# Tuning an antibody Fv against a putative Se/S carrier protein-like domain

Target, a putative Se/S carrier protein-like domain-containing protein from Bacillota: MDESNIEKQKDFYILFHNYTEGLKLEALLKQNKIKYVISPTPRKLSSFCGMSIKYQKKDEERIAVLVKEHDIKIEGFFGI

Starting Fv: VH: EVQLVESGAEVKKPGSSVKVSCKASGGTSRLFTISWVRQAPGQGLEWMGRINVFLGQARYAQKFQGRVTITADESTSTAYMELSSLRSEDTAVYYCARSPGVNNTGALEYWGQGTTVTVSS VL: QSALTQPASVSGSLGQSVTISCTGTSSDIGGYGFVSWYQQHPGKAPNLMIYDSNRASGVSNRFSGSKSGNTASLTISGLQAEDEADYYCSSPSTKDPRVFGGGTKLTVL

This is the structural model for those sequences.
């Protein structure tokens, strides 16, 4: 059985409180060669910032480690 | 399977503080969010705040800002909620609830058994 | 007072359908796609029934959720005695990361 009923989401985004935190994370993803796409925040995901980072689910834990290690302030990881 | 176990019932005097724990076990991901929701006798559910346990980043409802502190110990997968300056109207059952890490928008999939906090003189 | 408005009570007969409304604003239900619904029996913790119009695992297909504009709806068809409970809607919002409705007591006649 799946870990969660709501894990059937297909697209994954990181949302930010402000643009500066988004740029910090983008630089880290590039440096660590993690695939990402800068995306306008999806309509379903109201946020404080119009910038989001679309990422691949398989990289989620690696990205979370970078976020924690570099104290990047995020709204969270979101799937839709 | 995910399980959330809360600390035992508490009886407190007005003006004091209470700290309730919520230990999460099970599941395959360390990316999850613990929310705190309270329910006064005969009343509805009231969202207090949440924390992403891995990141240690908390958010609070405006009503509780300044009185509630939510923390986590990632190594034990335990979240804590401390409510200060207690009043009789803080008498309630305090639930913790878990959301999967990806879905930080608040579907509260797993719930603890609830912790009864009674504030009386 | 709750940020989302639900009727205080709703009733229906065995085998019939009822709909519970949950009305908010563009700052919560109208602005997000993540309305969720919870069932609570007396003395028990709440239980997730619906999230973003999807049923949680193990939830009967008699339960369905929808939304239009600033109003979300939970519909329960084929009412059974065990459906008698309190029901809460919930949504993210721009001020608080999450808010609840005031709750609706469903009585099965």
């Amino acid at each position: 059985m799946d870990e969660s009923n709501i894990e059937k989401q297909k697209d994954f985004y990181i949302l930010f409180h402000n643009y500066t935190e988004g740029l910090k994370l983008e630089a880290l993803l590039k440096q660590n060669k993690i695939k990402y796409v800068i995306s306008p925040t999806p309509r379903k995901l109201s946020s404080f910032c119009g910038m989001s980072i679309k990422y691949q689910k398989k990289d989620e834990e690696r990205i979370a480690v970078l976020v924690k290690e570099h104290d990047i302030k995020i709204e969270g990881f979101f799937g839709i | 399977e995910v399980q959330l176990v809360e600390s035992g019932a508490e009886v407190k005097k007005p003006g004091s503080s209470v700290k309730v724990s919520c230990k999460a076990s099970g599941g395959t991901s360390r990316l999850f969010t613990i929310s705190w929701v309270r329910q006064a006798p005969g009343q509805g559910l009231e969202w207090m705040g949440r924390i992403n346990v891995f990141l240690g980043q908390a958010r609070y409802a405006q009503k509780f800002q300044g009185r509630v502190t939510i923390t986590a110990d990632e190594s034990t997968s335990t979240a804590y909620m401390e409510l200060s300056s207690l009043r009789s109207e803080d008498t309630a059952v305090y639930y913790c609830a878990r959301s999967p890490g990806v879905n930080n928008t608040g579907a509260l999939e797993y719930w603890g058994q609830g912790t009864t906090v009674t504030v009386s003189s | 007072q709750s940020a989302l408005t639900q009727p205080a009570s709703v009733s229906g007969s065995l085998g019939q359908s009822v709909t519970i409304s949950c009305t908010g604003t563009s700052s919560d239900i109208g602005g997000y796609g993540f309305v969720s619904w919870y069932q609570q029996h007396p003395g028990k913790a709440p239980n997730l029934m619906i999230y973003d119009s999807n049923r949680a695992s193990g939830v009967s297909n008699r339960f369905s959720g929808s939304k239009s504009g600033n109003t979300a709806s939970l519909t329960i068809s084929g009412l059974q005695a065990e459906d008698e409970a309190d029901y809460y809607c919930s949504s993210p919002s721009t001020k608080d990361p999450r808010v609840f409705g005031g709750g609706t007591k469903l009585t099965v006649l």

Numbering is sequential along each chain rather than by an antibody scheme. Both the structures and the binding outcomes drawn from them are computed, not measured.

Initially, heavy-chain L31, F54 and L55 lie against the target's E60–K68 helix, while heavy-chain R50 and R59 pair with E75 on a neighboring target strand. CDR-H3 meets target F78 on that strand, and the light chain reaches the target's N-terminus and K44 loop.

## The helix contacts and their surroundings

Step 1. Were the binder to take on heavy-chain L55W, the predicted result would be a loss of binding. Leucine in this CDR-H2 position rests against target V67, K68 and I74. Tryptophan keeps those neighbors and adds F77, so extra contact alone does not help. The bulky ring may simply fit less comfortably.

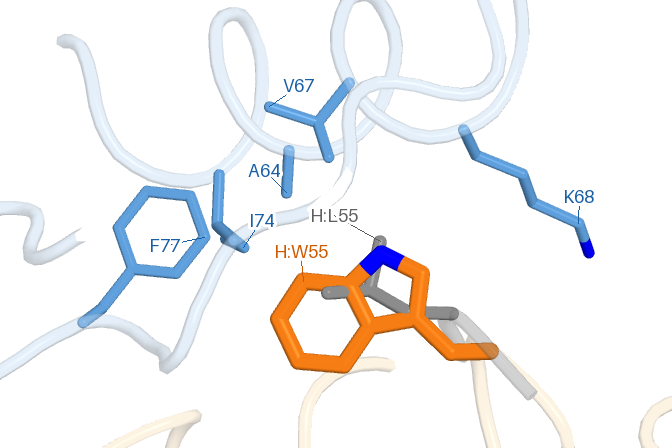
Heavy-chain L55W, with the old side chain gray, the new one orange, and target V67, K68, I74 and F77 blue. In every panel, a dashed line is a polar contact in that particular model; only those that persist from model to model count as bonds in the text.

Step 2. In the event of heavy-chain T28V and F54M plus light-chain G30N and F34I, predicted affinity decreases. Heavy-chain V28 cannot make threonine's hydrogen bond to target E3, and heavy-chain M54 keeps the backbone bond to target K68 but stops packing there. Light-chain I34 loses target K44 and I80. The pose also moves, so no single cause stands out.

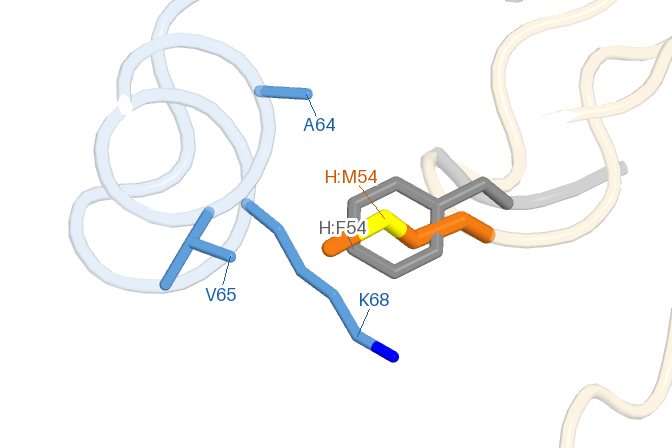
Heavy-chain F54M beside target A64, V65 and K68.

Step 3. If heavy-chain F54E, P100T and V102Y go ahead with light-chain S57Y, the working design is expected to remain by far the better binder. The variant cannot be placed reliably, leaving its contacts unknown. One plausible cost is putting a charge where phenylalanine covers nonpolar target A64 and V65.

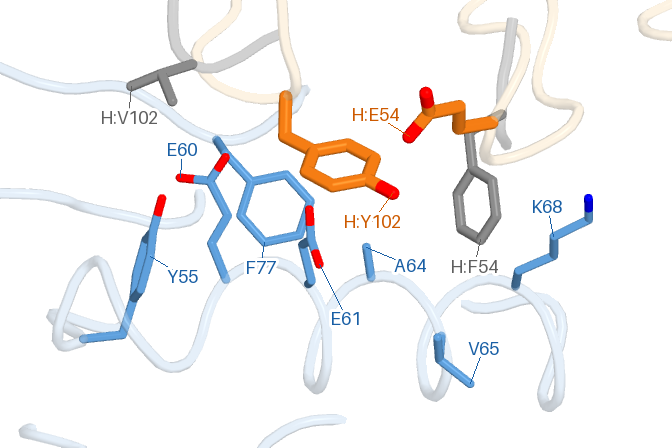
Heavy-chain V102Y and F54E with target Y55, E60, A64, V65, K68 and F77.

## CDR-H3 and the light-chain rim

Step 4. For predicted binding, heavy-chain R59Y, P100S and N103D with light-chain Y51W are about neutral. Heavy-chain position 59 trades a salt bridge with target E75 for a hydrogen bond to the I74 backbone, and light-chain W51 lies on target I6 and Q9 instead of N5 and I6. These exchanges may cancel. Both CDR-H3 positions only graze the target, before and after.

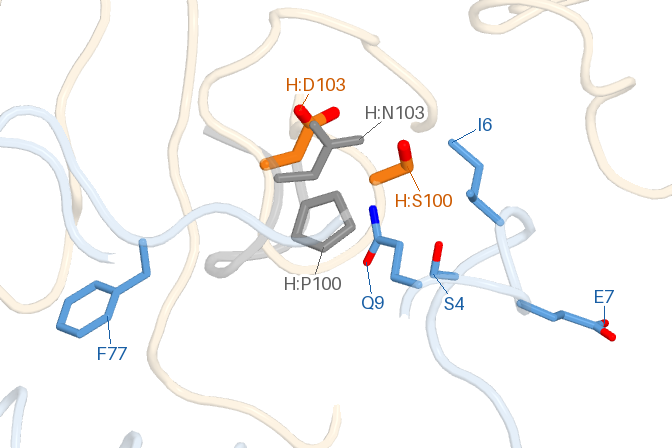
Heavy-chain N103D and P100S near target S4, I6, Q9 and F77.

Step 5. Were the binder to adopt heavy-chain R98E and light-chain A56L, modelled binding would hardly change. Neither charge at this CDR-H3 position holds a contact in the current pose. The leucine settles against target N5, which alanine only brushes, but a polar partner probably offers it little.

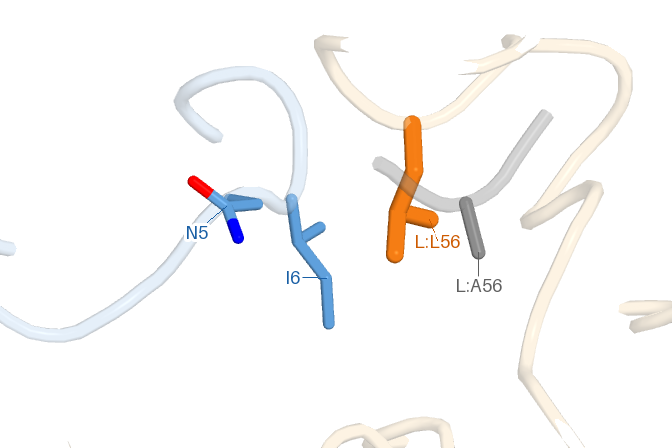
Light-chain A56L beside target N5 and I6.

Step 6. With light-chain G30D, computed affinity stays about level. The CDR-L1 aspartate just reaches target K44, which glycine does not, but forms no salt bridge. As the pose shifts, heavy-chain R59 gains hydrogen bonds to the target backbone and light-chain F34 leaves target I80. The working design is still the starting Fv.

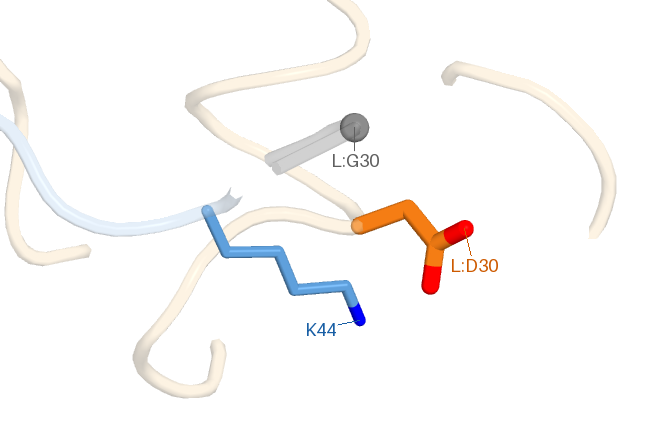
Light-chain G30D near target K44, with the old binder overlaid on the new pose.

Step 7. If heavy-chain E109G goes ahead, the working design is predicted to be outperformed. This CDR-H3 glutamate only skims target N5 and I6, and glycine makes no lasting contact, so direct contacts do not explain the gain. Removing an acid near the target's acidic N-terminus may help, as may a more flexible loop. Elsewhere, heavy-chain Q57 picks up target K73 and the I74 backbone. The substitution is kept.

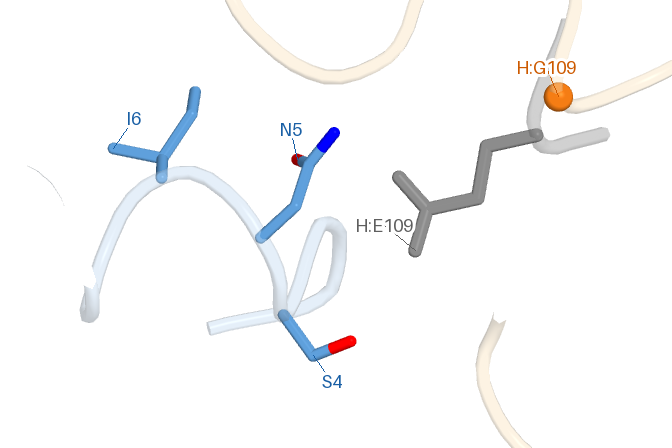
Heavy-chain E109G near target S4, N5 and I6.

## Between the helix and the strand

Step 8. For predicted binding, heavy-chain N52Y and G101F are strongly beneficial. In CDR-H2, tyrosine replaces an unengaged asparagine, lying against target I74 and G76 and hydrogen bonding to the F77 backbone. In CDR-H3, glycine's backbone bond to target E3 gives way to a ring spanning E60, A64 and F77. The aromatics appear to fill space between helix and strand, though their shares cannot be separated here. Both join the working design.

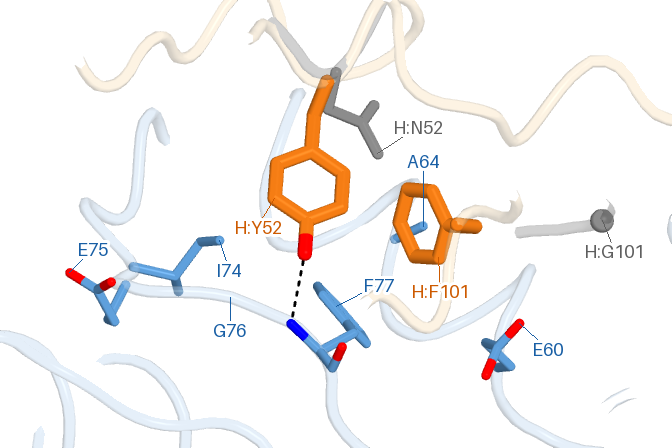
Heavy-chain G101F and N52Y with target E60, A64, I74, G76 and F77, the old binder overlaid on the new pose.

Step 9. Were the binder to take on heavy-chain R50K, F101Y, V102W and Y110H, a large loss of binding would be expected. Lysine drops arginine's hydrogen bond to the target E75 backbone, and tyrosine retains target F77 but loses E60 and A64. Tryptophan gains target E3, K57 and G79 while leaving F78, and histidine stays peripheral. Heavy-chain N103 also loses its backbone pairing with target F77, suggesting that the added bulk displaces CDR-H3.

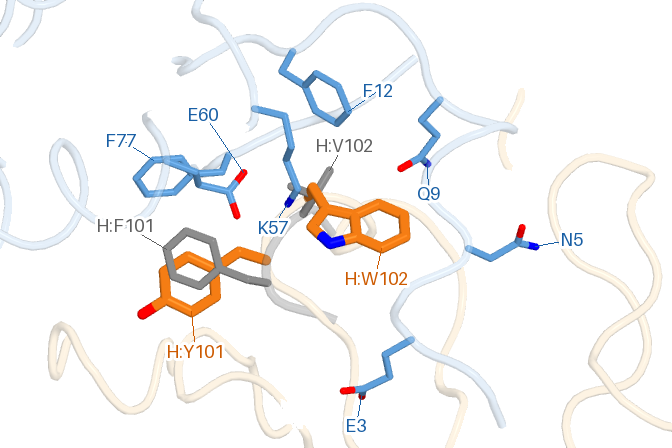
Heavy-chain V102W and F101Y among target E3, F12, K57, E60 and F77.

Step 10. In the event of heavy-chain Y52Q, F54L, V102L and N103I, modelled affinity roughly stays put. In CDR-H2, glutamine loses tyrosine's contacts and leucine lets go of target K68. In CDR-H3, leucine adds target F77, and isoleucine adds F78 while preserving the backbone pairing. Gains in one loop may offset losses in the other. None is carried forward from this step.

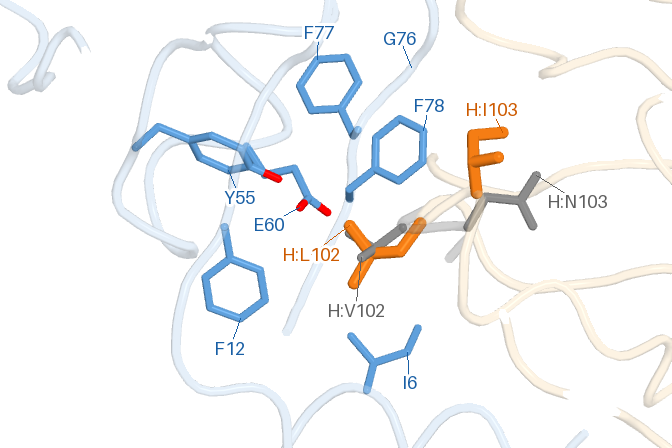
Heavy-chain V102L and N103I beside target F12, F77 and F78.

Step 11. If heavy-chain L55G and P100L go ahead, the working design remains much the better predicted binder. Glycine gives up all of leucine's packing against target A64, V67, K68 and I74, while heavy-chain L100 loses proline's faint touch on target E3. The pose moves and heavy-chain F101 comes off the helix. Lost hydrophobic packing is a likely cause, though proline may also brace CDR-H3.

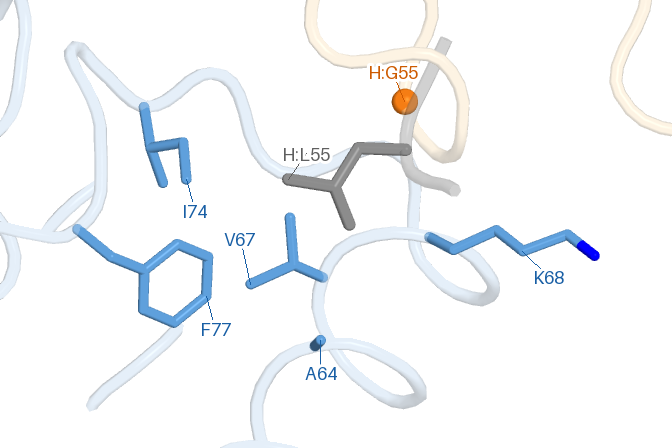
Heavy-chain L55G with target A64, V67, K68 and I74.

## The target's N-terminus

Step 12. For computed binding, heavy-chain R50L, R98M, S99R and Y110F are very harmful. In the working design, heavy-chain R98 now forms a salt bridge with target E3, and heavy-chain R50 bonds to the target E75 backbone. The other two positions only brush the N-terminus. Nonpolar side chains cannot replace those arginine bonds, but without a dependable pose for the variant, this explanation is tentative.

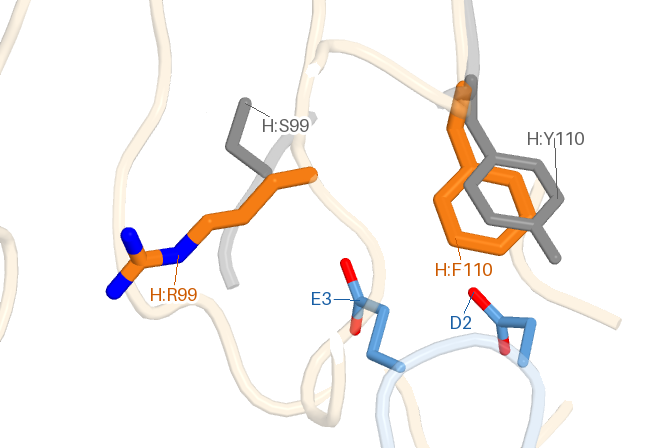
Heavy-chain S99R and Y110F near target D2 and E3, with the variant overlaid on the earlier design's pose.

## The strand and the L45 loop

Step 13. Were the binder to adopt heavy-chain F32Y and N103I with light-chain P92Y and T94V, predicted binding would improve. Two previously idle CDR-L3 positions engage: tyrosine covers target L45 and F78 and hydrogen bonds to the L45 backbone, while valine meets L45 and S46. Heavy-chain I103 again adds target F78 to its backbone pairing, and heavy-chain Y32 newly grazes target D2. Broader nonpolar coverage plausibly helps, although the pose shifts and no substitution is isolated. All four are kept.

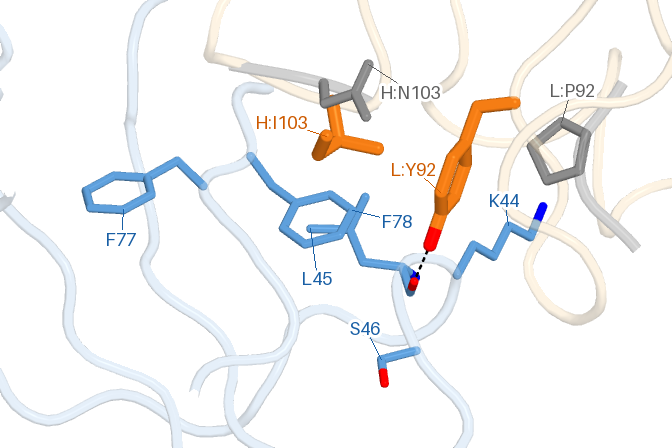
Light-chain P92Y and heavy-chain N103I with target L45, S46, F77 and F78.

Step 14. With heavy-chain V102L alone, affinity is expected to stay about the same. Valine already touches target F12 and F78, and leucine adds F77. Either aliphatic side chain seems adequate against this aromatic patch, and valine stays.

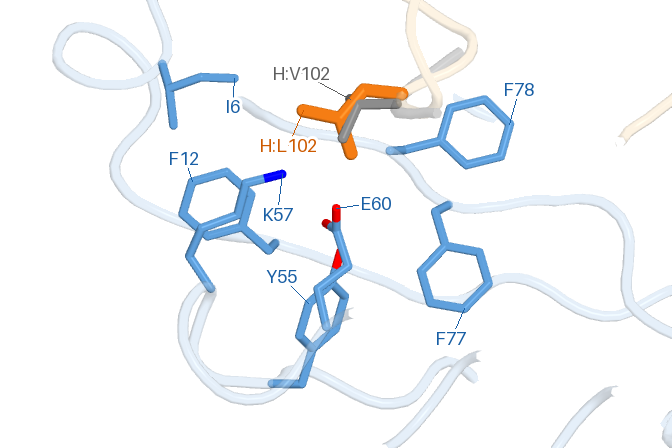
Heavy-chain V102L among target F12, F77 and F78.

Step 15. If heavy-chain Y52K goes ahead, the working design is predicted to remain the better binder. Lysine only skims target E75–F77, losing tyrosine's G76 packing and F77 backbone bond without forming a salt bridge to E75. The pose shifts too. Tyrosine's fit to the strand seems to matter, and the accompanying substitutions may have masked its loss in step 10.

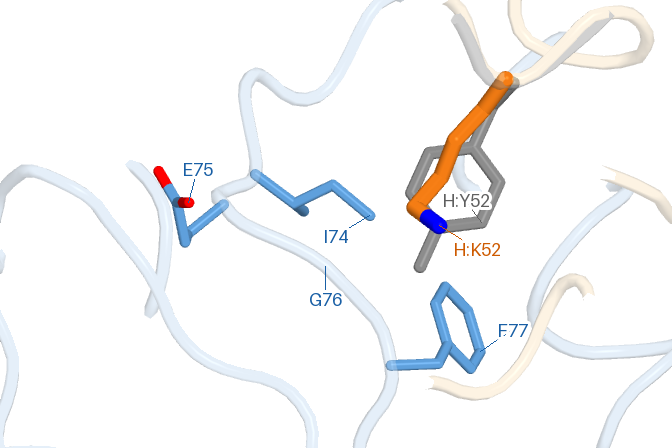
Heavy-chain Y52K beside target I74, E75, G76 and F77.

## The whole interface

The best design comes from step 13 and is predicted to bind far better than the start, with a confidently modelled interface. It carries heavy-chain F32Y, N52Y, G101F, N103I and E109G, plus light-chain P92Y and T94V.

Final Fv: VH: EVQLVESGAEVKKPGSSVKVSCKASGGTSRLYTISWVRQAPGQGLEWMGRIYVFLGQARYAQKFQGRVTITADESTSTAYMELSSLRSEDTAVYYCARSPFVINTGALGYWGQGTTVTVSS VL: QSALTQPASVSGSLGQSVTISCTGTSSDIGGYGFVSWYQQHPGKAPNLMIYDSNRASGVSNRFSGSKSGNTASLTISGLQAEDEADYYCSSYSVKDPRVFGGGTKLTVL

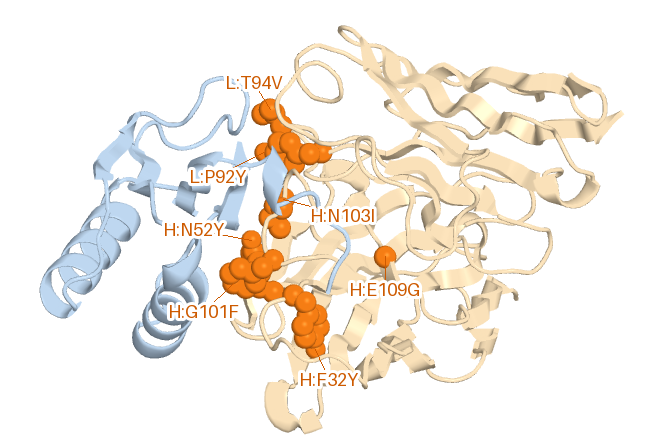
The final complex, with the target pale blue, the binder pale orange, and side chains that differ from the start as orange spheres.

The predictions favor well-fitted hydrophobic coverage of the target's helix and strand. On the heavy chain, that means aromatics at 52, 54 and 101, leucine at 55, and medium aliphatics at 102 and 103, with positions 52 and 103 hydrogen bonding to the target F77 backbone. Light-chain Y92 and V94 extend the coverage to target L45, though their support comes from a combined step. Around this core, heavy-chain R30, R59 and R98 pair with target E61, E75 and D2, and glycine is preferred to glutamate at heavy-chain 109.

The predictions argue against tryptophan at heavy-chain 55 and lysine at heavy-chain 52. Less directly, the combined steps caution against stripping or charging the hydrophobic helix contacts, putting large aromatics at heavy-chain 102, and giving up heavy-chain R50.